User: How can a nanobody grip a surface where greasy side chains sit among charged ones and exposed backbone? The target is a bacterial RelE/ParE family toxin from a type II toxin-antitoxin system.

Target sequence: MSYKIIPTEYFKQQVRRLQKSYPHIRNDLKGLSKILRQNHKAGRALGRGIYKIRLKSSDIPKGKRGGYRVITYVVDEEQKIRLLTIYIKPKKTTITDDEIMRIVQKEGLI

Starting nanobody: QVQLVESGGGLVQAGGSLRLSCAASGSISSFRFMGWYRQAPGKQRELVAAILSGLSAYYADSVKGRFTLSRDNAKNTVYLQMNSLKPEDTAVYYCNVMSGGSYWGQGTQVTVSS

The two are predicted to dock like this:
Amino acid sequence: MSYKIIPTEYFKQQVRRLQKSYPHIRNDLKGLSKILRQNHKAGRALGRGIYKIRLKSSDIPKGKRGGYRVITYVVDEEQKIRLLTIYIKPKKTTITDDEIMRIVQKEGLI
Amino acid sequence: QVQLVESGGGLVQAGGSLRLSCAASGSISSFRFMGWYRQAPGKQRELVAAILSGLSAYYADSVKGRFTLSRDNAKNTVYLQMNSLKPEDTAVYYCNVMSGGSYWGQGTQVTVSS
């Protein structure tokens, strides 16, 4: 059983922004697809169907703290995994429930 | 298939309170989204308050601190407590839930007189 992975427009925008400083981000994101194919509910649950996944950045030197955080929205009834946003620590340390709701609204997912 | 019954609307003076209820029926294991929208004449429908996937309740900036969303899981009912009502809150209020699909109530009129 394979869930369809669907990047939101907001997610794509964040990738383009991050790529300016992290030029290998798109190759790093191939690892995310592999993780999600094995477990569509991978990462830490923030709410029912909302997950935060840690993803290594090949542009961060080995031994340094940091890495990407990807927020997913999994809808089992549709067998879809929406990629809501991506950010990088330590530049952004956390994401709020209000931020997540605003993304979901802007993307027409509610 | 989910049916929604909204109640609690009416006419109230500014500064007053109303409590809207939205009772869901049919076969539901759980909702991933429950919320209230409102639409004033000539305006676009706007999200007022909602709960998504067990996250903290969301409120539009215009109602924060005055409106409170709650639910009774045993009864599959969502409530919107509306305090310190203003004429600008006058609208038709719609309950919306998502559980495999998107379902809407018929709307309940809230009118706040000055």

Expert: It has to cover the nonpolar groups without stranding polar ones. Here the binder's CDR2 lies across strand residues Ile50 and Tyr73 and a helix bearing Asp97, Ile100, Met101, Val104 and Gln105. Target loop residues Arg48 and Ile110 flank this patch.

Every structure and outcome here is predicted by a model, not measured. Numbering is sequential along each chain, with no antibody scheme. Each mutant is compared with the baseline, the best design so far.

User: What does L55F do in CDR2?

Expert: It is computed to be strongly unfavorable. The binder's Leu55 nestles against target Leu46, Ile50, Asp97 and Ile100, whereas the mutant has no reliable placement. The larger ring may not fit with the loop as it stands.

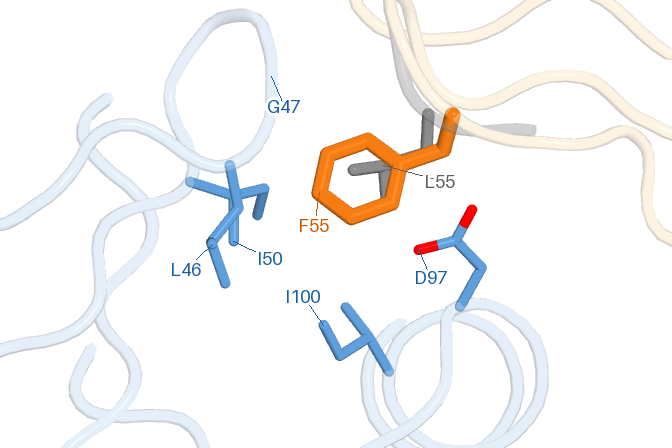
L55F near target Leu46, Ile50, Asp97 and Ile100, with the old side chain gray, the new one orange and target residues blue. These views use one predicted model apiece and draw its polar contacts as dashes; the discussion ignores those that don't recur across predictions.

User: And S56A, next door?

Expert: This too is computed to be highly unfavorable. The binder's Ser56 hydrogen-bonds to target Asp97 through both side chain and backbone. Alanine lacks the hydroxyl, which plausibly helps anchor this loop, and the model cannot settle on a complex.

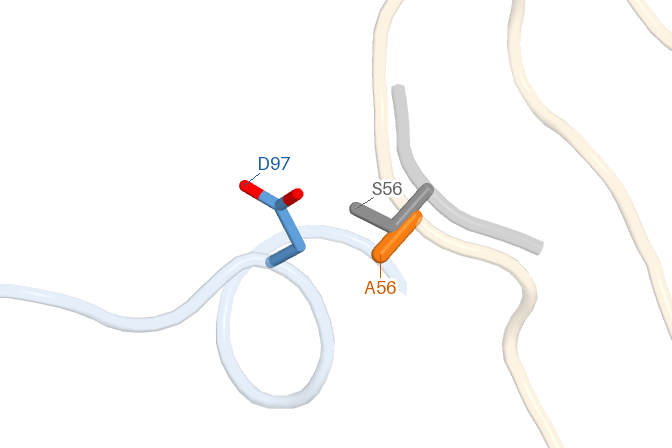
S56A beside target Asp97.

User: What about G54N/L55Y/Y58S?

Expert: The combination is computed to be very unfavorable, with no dependable binding geometry. In CDR2, Gly54 only grazes target Arg48, but Leu55 covers nonpolar surface, and Tyr58 rests on Asp98 and Met101 while hydrogen-bonding to Gln105. Losing that ring, enlarging residue 55 or restricting the glycine backbone could each hurt.

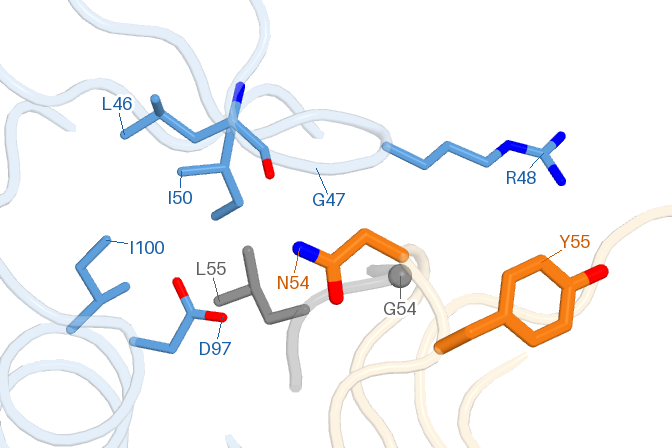
L55Y and G54N overlaid on the baseline pose, near target Arg48, Ile50 and Asp97.

User: How does F33L/L55Q/S56R fare?

Expert: It is computed to be strongly unfavorable and yields no credible complex. The mutant shrinks the CDR1 side chain touching target Ile110, puts an amide beside Ile50 and Ile100, and replaces Asp97's small partner with a long cation. Their separate effects are unknown.

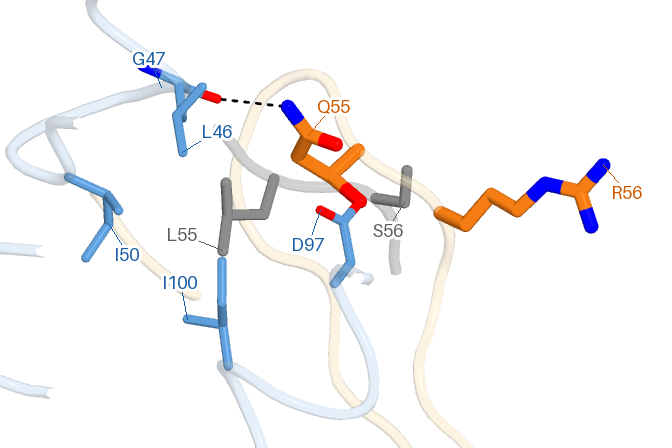
L55Q and S56R near target Ile50, Asp97 and Ile100.

User: What happens with L52F in CDR2?

Expert: L52F is computed to be favorable and becomes the baseline. Leucine touches target Tyr73, Met101 and Val104; phenylalanine keeps these and also reaches Ile50 and Ile110. The ring seems to fill the hydrophobic patch more completely, outweighing the packing lost between binder Arg32, Ser53 and Leu55 and target Val75, Arg48 and Leu46, respectively.

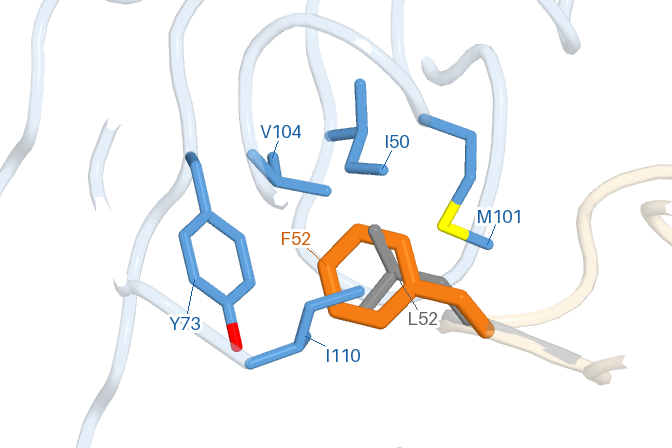
L52F among target Ile50, Tyr73, Met101, Val104 and Ile110.

User: On that baseline, what about F33M/L55S/S56T?

Expert: These are computed to be heavily unfavorable together, leaving the pose uncertain. Methionine replaces the ring against target Ile110, serine offers Ile50 and Ile100 little nonpolar surface, and threonine adds a branch beside Asp97. Lost packing is a plausible but unisolated cause.

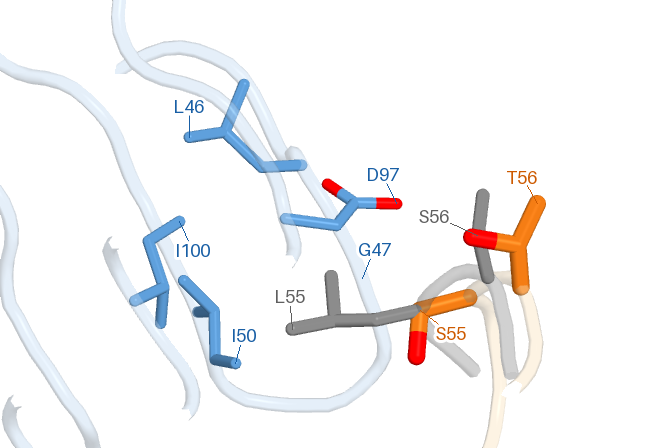
L55S and S56T overlaid on the baseline pose, near target Ile50, Asp97 and Ile100.

User: And S53A/Y58W/M98Q?

Expert: This mutant is computed to be favorable, so all three substitutions carry forward. In CDR2, Ala53 gives up serine's side-chain hydrogen bond to target Arg48 but keeps the backbone pairing, and packs against Arg48 as well as Ile50. Trp58 still covers Met101, trades tyrosine's hydrogen bond to Gln105 for packing, and touches and hydrogen-bonds to Asp98. In CDR3, Gln98 meets target Ile110 as methionine did. The broader indole may help, but no substitution can claim the gain alone.

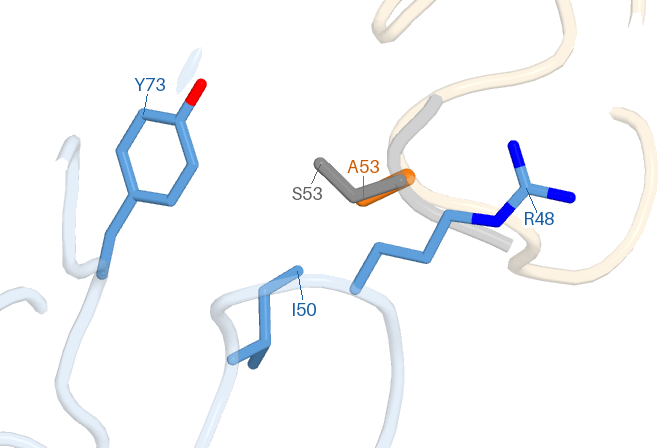
S53A near target Arg48, Ile50 and Tyr73.

User: What does F31Y do in CDR1?

Expert: It is computed to be neutral, and the baseline stays. Phe31 only brushes target Arg48, while Tyr31 hydrogen-bonds to it through the backbone. That bond needs no tyrosine hydroxyl and brings no evident gain.

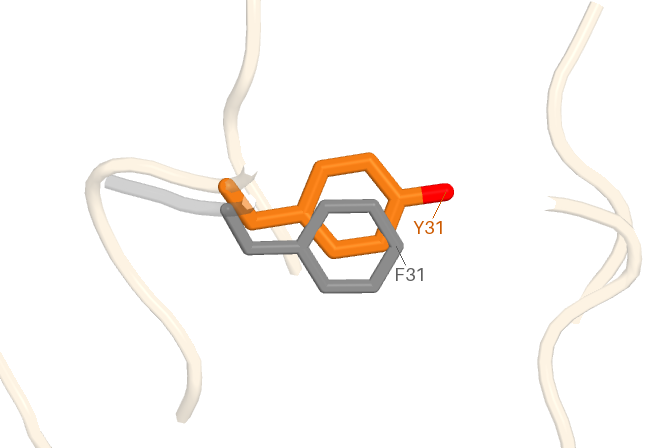
F31Y, with no target residue near enough to be drawn.

User: How about F31W/R32Y/F52Y?

Expert: The trio is computed to be strongly unfavorable, and no convincing pose emerges. Besides enlarging the peripheral binder residue 31, it replaces Arg32, which hydrogen-bonds to target Tyr73, and adds a hydroxyl to the ring amid Ile50, Met101 and Val104. Burying that hydroxyl without a partner could be costly.

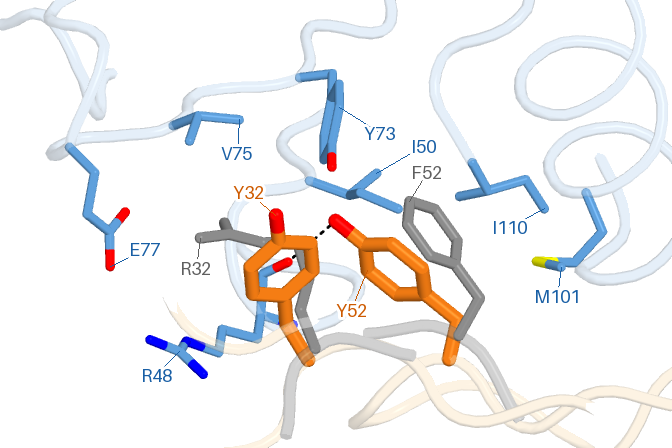
F52Y and R32Y near target Ile50, Tyr73, Glu77 and Met101.

User: And S99G in CDR3?

Expert: The change is computed to be neutral and is not kept. Neither serine nor glycine makes lasting contact with the target, so there seems little to lose or gain directly.

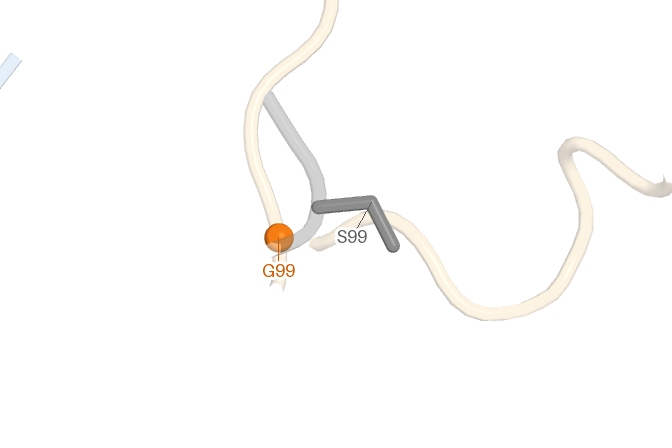
S99G, with no target residue within drawing range.

User: What comes of R32L/F33Y/S56D?

Expert: It is computed to be highly unfavorable, with no trustworthy docking. Leucine cannot reproduce Arg32's hydrogen bond to target Tyr73, and tyrosine brings a hydroxyl toward Ile110. Aspartate at binder position 56 would face target Asp97, so charge repulsion may contribute.

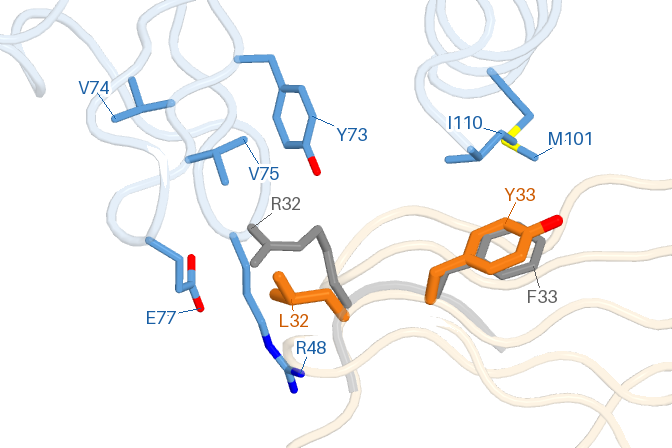
R32L and F33Y overlaid on the baseline pose, near target Tyr73, Val75 and Ile110.

User: And R32K/A53P/S56E?

Expert: This set is computed to be very unfavorable, and its placement is unresolved. Lysine keeps Arg32's charge but may miss target Tyr73. Proline lacks an amide hydrogen and restricts the backbone where Ala53 pairs with target Arg48, while glutamate puts another acid near Asp97.

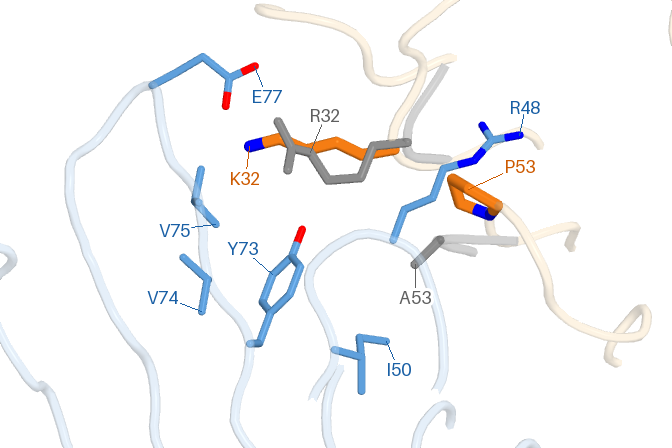
R32K and A53P overlaid on the baseline pose, near target Arg48, Ile50 and Tyr73.

User: What about S29G/F52W/L55I?

Expert: Together they are computed to be strongly unfavorable, giving no well-defined complex. Glycine may loosen CDR1 where Ser29's backbone bonds to target Arg48. Tryptophan could overfill Phe52's space, and isoleucine shifts the branch facing target Ile50 and Ile100, so shape may matter as much as hydrophobicity.

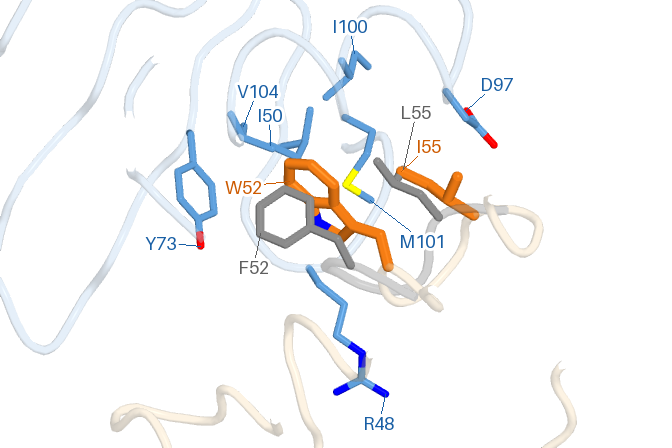
F52W and L55I near target Ile50, Tyr73, Ile100 and Met101.

User: How does F31L/R32H/A53P compare?

Expert: It is computed to be sharply unfavorable, again without a reliable pose. The binder's Phe31 has little contact to lose, so suspicion falls on the shorter histidine failing to reach target Tyr73, or proline disturbing the pairing with Arg48.

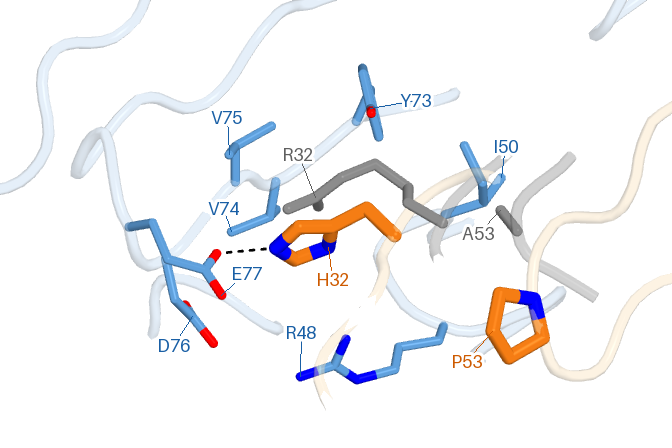
R32H and A53P near target Arg48, Ile50 and Tyr73.

User: And S29T/F31R/A50D?

Expert: This mutant is computed to be strongly unfavorable, and its docking is unclear. Threonine adds a branch where Ser29 bonds to target Arg48, and Arg31 brings like charge nearby. In CDR2, Ala50 just skims target Met101, so aspartate might bury a charge there. These light contacts do not settle the cause.

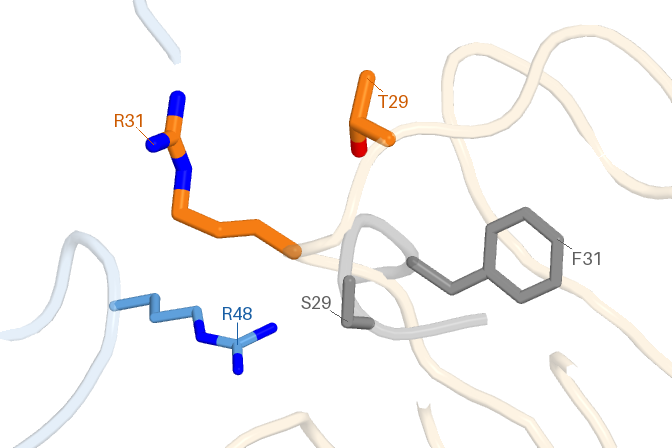
F31R and S29T overlaid on the baseline pose, near target Arg48.

User: What does S30D/L55F/S99G do?

Expert: The combination is computed to be favorable and becomes the baseline. In CDR1, Ser30 hardly meets target Arg48, whereas Asp30 makes a backbone hydrogen bond to it and offers a complementary charge. Phe55 covers Ile50, Asp97 and Ile100 as leucine did. Gly99 grazes target Glu77, and the neighboring Gly100 gains a backbone hydrogen bond to it.

Binder Arg32 and Ala53 also gain packing on target Arg48 and Gly47, respectively, while Ser56 loses its contacts with Asp97. Since L55F alone is unfavorable in the starting design and S99G alone is neutral, the surrounding substitutions apparently change what the loops can accommodate.

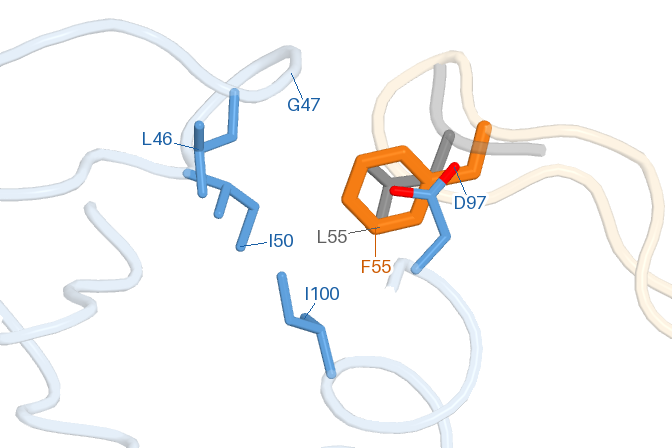
L55F near target Leu46, Gly47, Ile50, Asp97 and Ile100.

User: Which design is best overall?

Expert: That one, carrying S30D/L52F/S53A/L55F/Y58W/M98Q/S99G. It is computed to be far more favorable than the start, with a confidently modelled interface.

Final nanobody: QVQLVESGGGLVQAGGSLRLSCAASGSISDFRFMGWYRQAPGKQRELVAAIFAGFSAWYADSVKGRFTLSRDNAKNTVYLQMNSLKPEDTAVYYCNVQGGGSYWGQGTQVTVSS

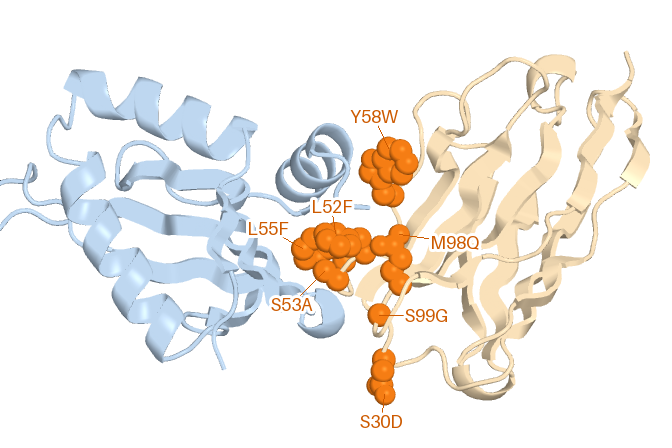
The whole final complex, with the target pale blue, the binder pale orange and side chains differing from the start as orange spheres.

User: What does this target want from a binder?

Expert: The predictions favor a closely fitted hydrophobic center, supplied mostly by CDR2. Phenylalanine at binder position 52 spans target Ile50, Tyr73, Met101, Val104 and Ile110, and is the only substitution shown to help alone. Position 55 suits leucine or, in the right context, phenylalanine against Ile50 and Ile100. A broad aromatic at 58 covers Met101 and Gln105, and Phe33 covers Ile110.

Around that center, they favor backbone hydrogen bonds to target Arg48 from Asp30 and a small residue at 53, and to Glu77 from CDR3. Binder Arg32 is worth keeping: in the final model it hydrogen-bonds to Tyr73 and forms a salt bridge with Glu77. Serine is the safest choice at 56, since every mutant replacing it fares poorly, although its bonds to Asp97 are absent from the final model.

The predictions discourage polar residues at 55, tyrosine or tryptophan at 52, proline at 53 and acids facing target Asp97, though these warnings all come from combined substitutions.